Substitutions in a minibinder against a Desulfobacter DUF4351 protein

The target is a DUF4351 domain-containing protein from Desulfobacter.

Target sequence: MTLAEKTKNEGRLEGEIKGLKEAIELGIILKFPGDIDTVMAKVNKIDDLGTLKEIKETIKAAQDISEIMALLK

Starting binder: SKKEKVKKLKKKIREILREVIKKAYEVIKKVGLTPEEEKIIIKVVRYLEKKKGEEVEKEEDEEALEAIKDEVEFISDLLLQFLRKAKAKQ

In silico complex, binder last:
Amino acid sequence: MTLAEKTKNEGRLEGEIKGLKEAIELGIILKFPGDIDTVMAKVNKIDDLGTLKEIKETIKAAQDISEIMALLK
Amino acid sequence: SKKEKVKKLKKKIREILREVIKKAYEVIKKVGLTPEEEKIIIKVVRYLEKKKGEEVEKEEDEEALEAIKDEVEFISDLLLQFLRKAKAKQ
């Protein structure tokens, strides 16, 4: 793997994290609008791709915000 | 092949975007939405239009296109649920 390929892969990861945070924000706005500021203050500090994907999947199924807040602790 | 997978990804993304954005505008026109509901829908539509532009720019980047598809599917599903709830309140 060349240096150019490693740099491209790092940029892809950064872009994926940014995209997930954007999607999470809109998902919370669509489903739990009263909680957006509190949730996004915590989500924006997360850089773990696996955790962000789990949050996104939980938004799909969640009945209330507490299910999402549990992942933020 | 890689070229065929990229072609299918771009086609799927375009199909989802066309259908969901059309539905969103139909609801805005036909349903008595609150100003807050309309603002939310417009914000999401602008996000989807941005993803449409990103799909065009990512000609051969399968991984980027898969990420775009996942994001578009996620938001589209939630927007459709939101639209159904707003319509049901009428």

Nothing here is measured; every structure and every outcome is a prediction.

Q: Binder V6, in helix 1, makes no lasting contact with the target, and D70, in helix 3, only grazes target K56. What does V6I+D70S do?

A: It is predicted to be helpful and becomes the current lead. S70 hydrogen bonds to target K56, binder A67 meets target E16, and binder E71 reaches target A23 and the L20 backbone. Since I6 still has no lasting contact, the serine is the likelier cause.

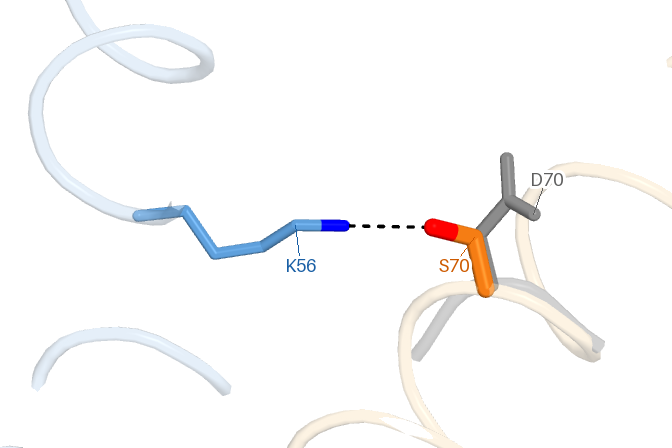
D70S beside target K56, with the old side chain in gray, the new one in orange and the target in blue. Only one of the repeated predictions is pictured each time, with dashes for its possible hydrogen bonds; the description keeps to bonds found in a majority of the models.

Q: Binder S70 bonds to target K56, and binder L78, also in helix 3, rests on target G27 and L30. How does S70Q+L78I fare?

A: The modelled interaction gets weaker, so the current lead stays. Q70 only brushes K56, while I78 lies against target L30 and K31. Glutamine may be too long to make serine's hydrogen bond, and a new bond from binder Y47 to target E22 does not compensate.

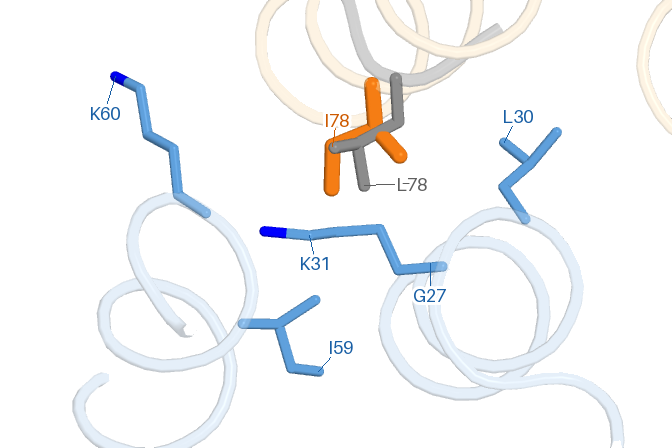
L78I with target G27, L30 and K31.

Q: Binder F74 sits among target A23, G27, K56, I59 and K60, and binder L79 touches target L30. What follows from F74Q+L79I?

A: The predicted effect is strongly negative, and the variant is dropped. No reliable binding arrangement emerges. Polar glutamine is probably a poor replacement for a ring that covers small residues and the nonpolar stems of lysines, though L79I may contribute.

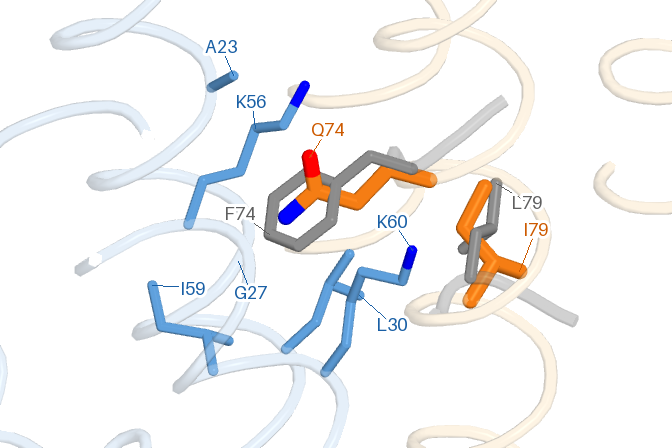
F74Q+L79I laid onto the current lead's pose, with target A23, G27, L30, K56, I59 and K60.

Q: Binder K43, in helix 2, leans on target L26 and I29. Binder E71 contacts target G19, L20 and A23, and binder I75 covers target A23 and L26. What about K43L+E71W+I75K?

A: It is expected to hurt badly and is not kept. The binder cannot be placed with confidence. Tryptophan may crowd the target helix, and lysine puts a charge against a nonpolar patch; either could be responsible.

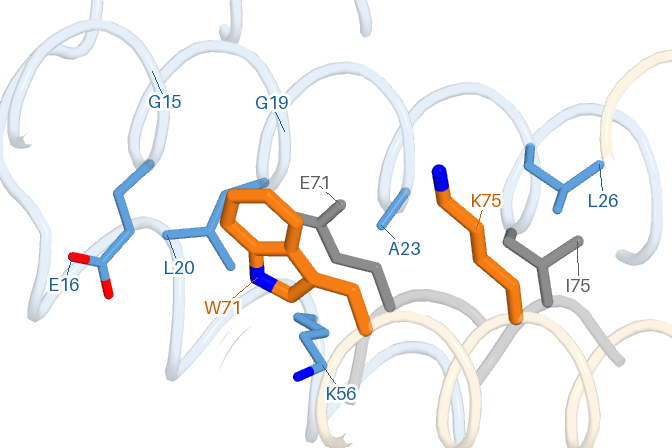
E71W+I75K with target G19, L20, A23 and L26.

Q: Binder A67 touches target E16, binder E71 lies over target G19 and A23, and binder F74 spans the patch from target A23 across to K60. How does A67L+E71Y+F74R compare?

A: It comes out far behind in the prediction and is discarded. With no dependable pose, the cause is uncertain. Larger side chains at 67 and 71 may not fit where the helices approach closely, and the ring at 74 is gone too.

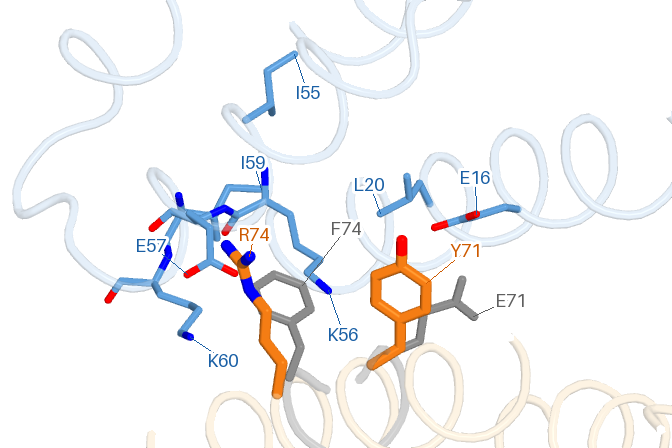
E71Y+F74R overlaid on the current lead's pose, near target E16, L20, K56 and K60.

Q: Next to binder F74 and its broad patch, binder L78 and F82 both contact target L30, with L78 also on target G27. What does F74L+L78Y+F82W do?

A: The modelled interaction gets much weaker, and the current lead stands. The complex has no convincing geometry. Shrinking one side chain while enlarging those on the next two turns plausibly spoils the fit of this helix face.

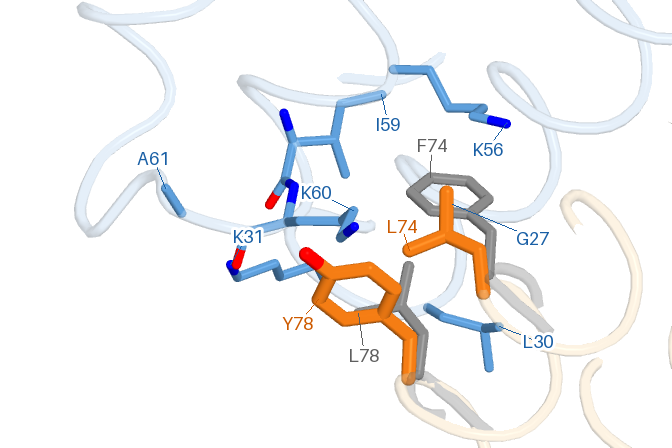
F74L+L78Y placed on the current lead's pose, with target G27, L30, K31, K56 and K60.

Q: Binder V44, in helix 2, touches target L30, while binder F74 reaches target A23, G27, K56, I59 and K60. What is the effect of V44I+F74L?

A: It is predicted to be harmful and is set aside. I44 adds contact with target L26, but L74 keeps only the target lysines. Leucine is hydrophobic, yet apparently lacks the reach to cover A23, G27 and I59.

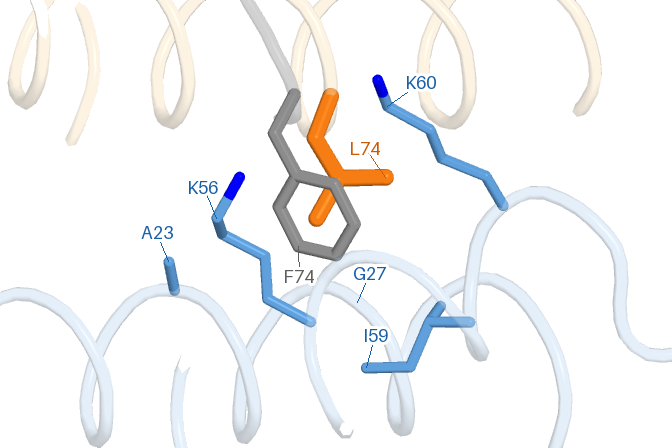
F74L among target A23, G27, K56, I59 and K60.

Q: In helix 2, binder I40 rests on target I29, and binder Y47 on target L26. What happens when they change along with the F74 ring, in I40V+Y47W+F74W?

A: The predicted effect is negative, so nothing is carried forward. All three keep their partners, and W74 adds a hydrogen bond to the target K56 backbone. However, binder S70 loses its bond to K56 and binder A67 leaves target E16. The larger ring may displace that stretch of helix, outweighing a new salt bridge from binder K50 to target E22.

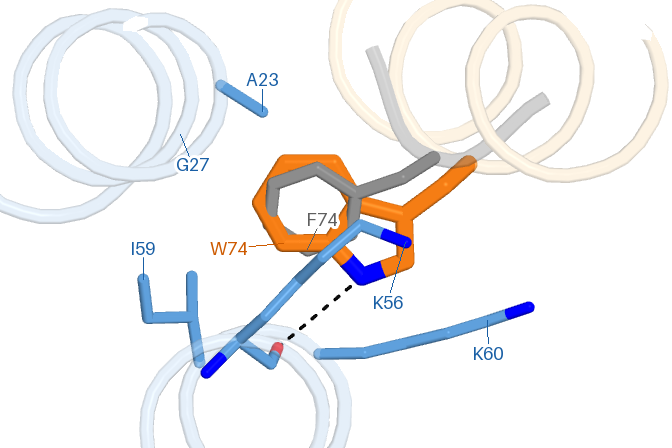
F74W among target A23, G27, K56, I59 and K60.

Q: Binder I40 touches target I29, and binder E71 bonds to the target L20 backbone while covering G19 and A23. How does I40M+E71Q fare?

A: It is predicted to be harmless, with no gain, and the current lead remains. M40 also reaches target P33. Q71 keeps the packing without the backbone bond, and binder L78 slips off target L30. These changes may be minor or may cancel.

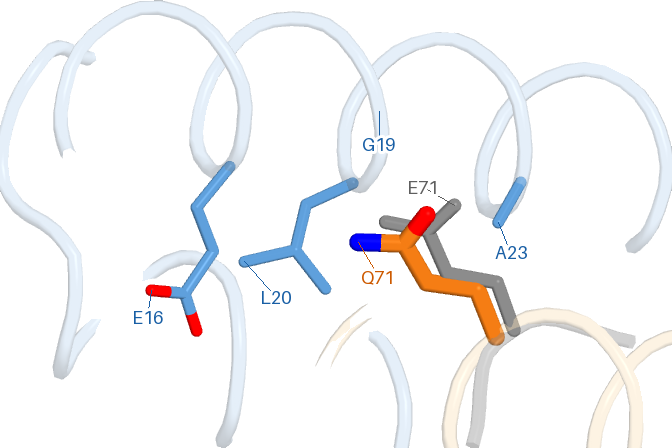
E71Q with target E16, G19, L20 and A23.

Q: Binder E63, early in helix 3, forms a salt bridge with target R12, and binder E71 lies against target G19, L20 and A23. What comes of E63T+E71S?

A: The prediction is about level, and the variant is not adopted. T63 has no lasting contact, and S71 only skims target G19, A23 and K56. Neither glutamate therefore seems essential.

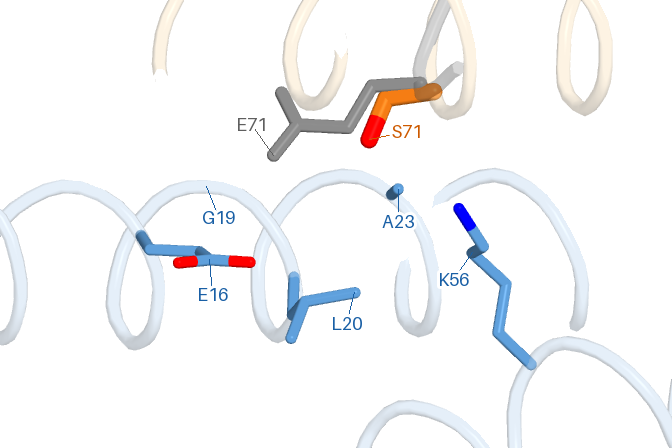
E71S with target G19, L20, A23 and K56.

Q: Binder V44 contacts target L30, binder Y47 contacts target L26, and binder F74 covers the patch around target G27 and I59. What about V44Y+Y47M+F74Y?

A: It is expected to hurt greatly and is rejected. The binder shifts: Y44 lies on target E22 and L26, M47 hardly reaches E22, and binder K43 loses its packing. Y74 bonds to the target K56 backbone but leaves G27 and I59. Extra bulk at 44 or the hydroxyl at 74 could drive the movement.

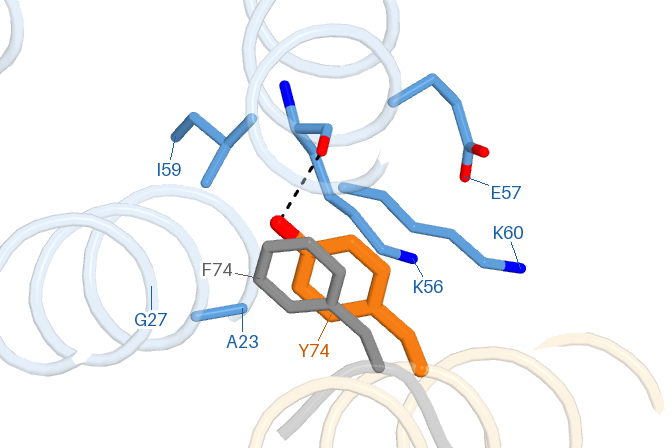
F74Y among target A23, G27, K56, I59 and K60.

Q: Binder K43 lies on target L26 and I29, binder A64 grazes target R12, and binder E71 contacts target G19, L20 and A23. What does K43H+A64L+E71N do?

A: It comes out ahead in the prediction, and all three substitutions join the current lead. L64, in helix 3, settles on target G15 and E16. N71 keeps A23 and hydrogen bonds to both the target G19 backbone and K56. H43 makes little contact, but target E22 gains a hydrogen bond from binder Y47 and a salt bridge from binder K51. Leucine probably fills space over the glycine, and a short amide may suit the narrow gap, although no substitution can be credited alone.

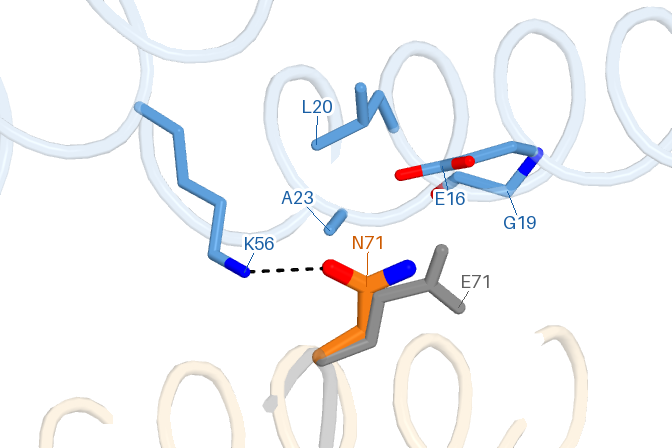
E71N with target G19, L20, A23 and K56.

Q: Binder Y47 now engages target E22 and L26, binder F74 holds its patch beside target K56 and K60, and binder L79 touches target L30. How does Y47A+F74D+L79V compare?

A: The modelled interaction is about unchanged, and the current lead is retained. A47 still touches L26, and V79 still touches L30. D74 forms salt bridges with both target lysines, despite lying near negatively charged target E57. Charge pairing appears to make up for the lost ring packing.

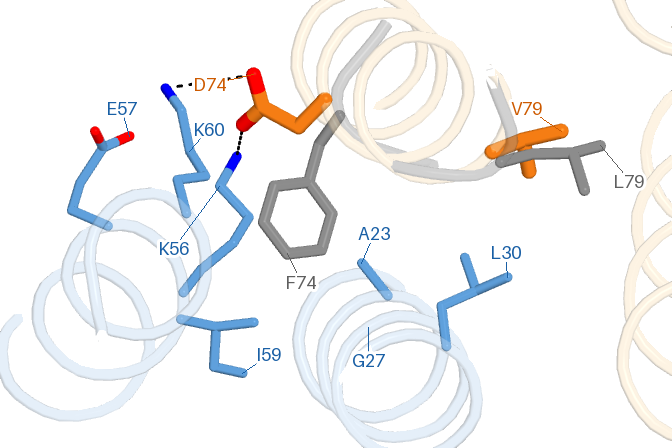
F74D+L79V with target L30, K56, E57 and K60.

Q: Binder F74 and L78 meet over target G27, the first extending to target I59 and the second to target L30. What follows from F74Y+L78F?

A: It is predicted to be very harmful and goes no further. No trustworthy pose results. Both substitutions look conservative, but enlarging neighbours together may overfill their shared space.

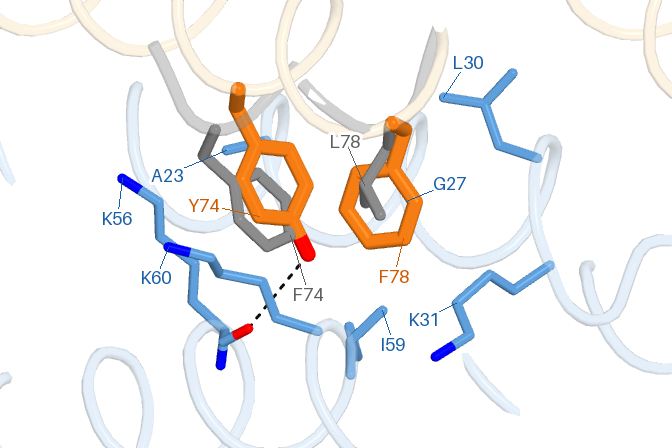
F74Y+L78F with target A23, G27, L30, K31 and I59.

Q: Binder H43 only brushes target L26 and I29, whereas binder F74 lies closely among target A23, G27, K56, I59 and K60. What is the effect of H43Y+F74N?

A: The variant falls far behind in the prediction and is dropped, its placement unresolved. Asparagine resembles aspartate in size but has no charge, so it presumably supplies neither salt bridges nor ring packing. A cost from Y43 cannot be excluded.

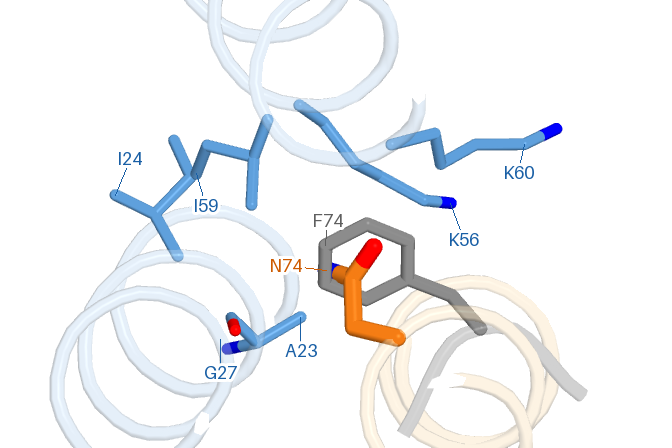
F74N laid onto the current lead's pose, among target A23, G27, K56, I59 and K60.

Q: Binder N71 bonds to target G19 and K56, one turn from where binder F74 covers target A23, G27 and their neighbours. How does N71A+F74W fare?

A: The predicted effect is sharply negative, leaving the current lead in place. W74 keeps most of the ring's contacts and bonds to the target K56 backbone. However, A71 loses touch with the target, binder L64 leaves target G15 and E16, and binder D61 stops packing against target R12. Removing the amide while enlarging the ring may loosen the start of helix 3.

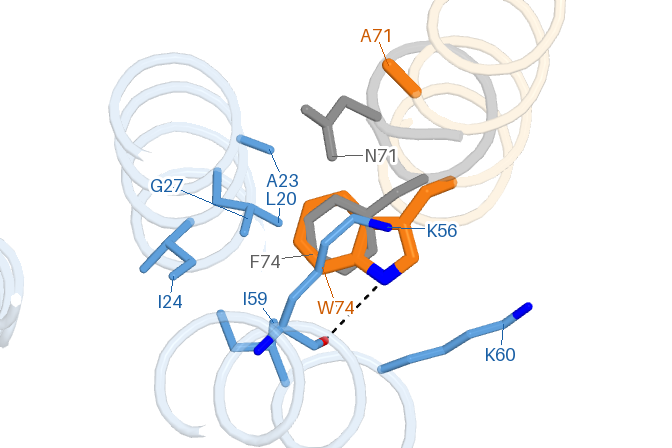
N71A+F74W with target L20, A23, G27, K56 and I59.

Q: Binder S70 bonds to target K56, and binder I75 rests on target A23 and L26. What does S70T+I75L do?

A: It is expected neither to help nor to hurt, and is not taken up. T70 keeps the hydrogen bond and L75 the same partners, suggesting that a small hydroxyl side chain and an aliphatic one suffice here.

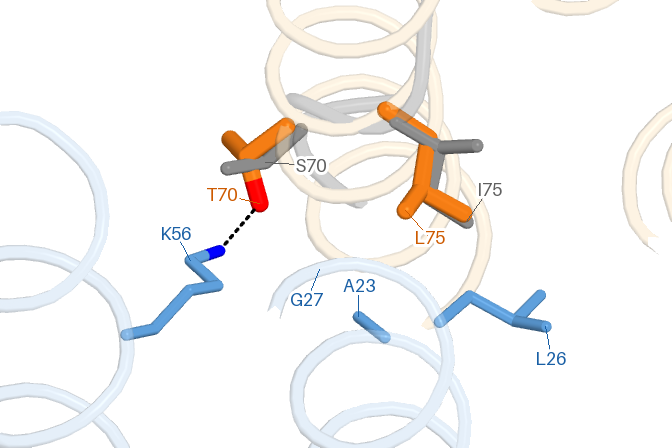
S70T+I75L with target A23, L26, G27 and K56.

Q: Binder I40 touches target I29, binder F74 covers the patch around target G27, and binder L79 touches target L30. What about I40A+F74I+L79N?

A: The modelled interaction gets far weaker, and the variant is discarded. No credible complex forms, possibly because nonpolar surface is removed at all three sites with nothing to replace it.

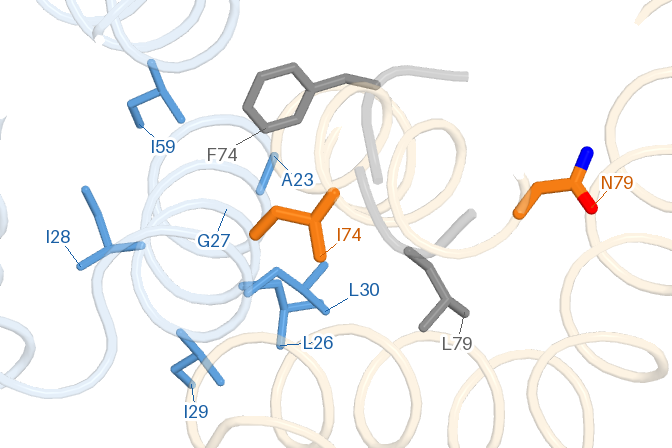
F74I+L79N overlaid on the current lead's pose, with target A23, L26, G27, L30 and I59.

The best design overall carries V6I+K43H+A64L+D70S+E71N. It comes out far ahead of the start in the prediction, with a confidently modelled interface.

Final binder: SKKEKIKKLKKKIREILREVIKKAYEVIKKVGLTPEEEKIIIHVVRYLEKKKGEEVEKEEDEELLEAIKSNVEFISDLLLQFLRKAKAKQ

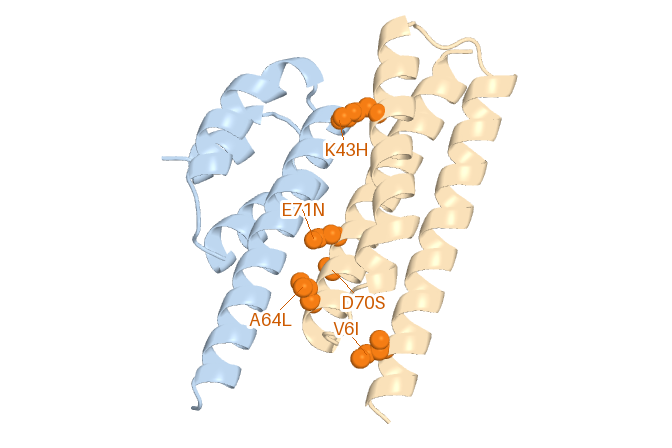
The final complex, with the target in pale blue, the binder in pale orange and side chains that differ from the start as orange spheres.

The predictions favor a binder whose helix 3 carries the interface, lying close along target G15, G19, A23 and G27. At its polar stretch, they favor serine or threonine at binder 70 to bond with target K56. They also favor asparagine at 71 together with leucine at 64, although glutamine and serine can stand in for the original glutamate at 71.

At binder 74, phenylalanine is the best-supported choice. The only replacement to hold level is aspartate, which pairs with target K56 and K60. Every other replacement appears in a variant predicted to be weaker, though always alongside other substitutions.

Around this centre, the predictions favor isoleucine or leucine at binder 75, leucine at 78, and nonpolar residues at 40, 44, 79 and 82, together covering target L26, I29 and L30. Binder Y47 and K51 engage target E22, and binder D61 and E63 engage target R12, though Y47 and E63 appear replaceable. On the evidence of combined substitutions, the things to avoid are aromatic bulk at binder 44, 71 or 78, a charge at 75, and any change at 74 that disturbs the ring's fit without pairing with the target lysines.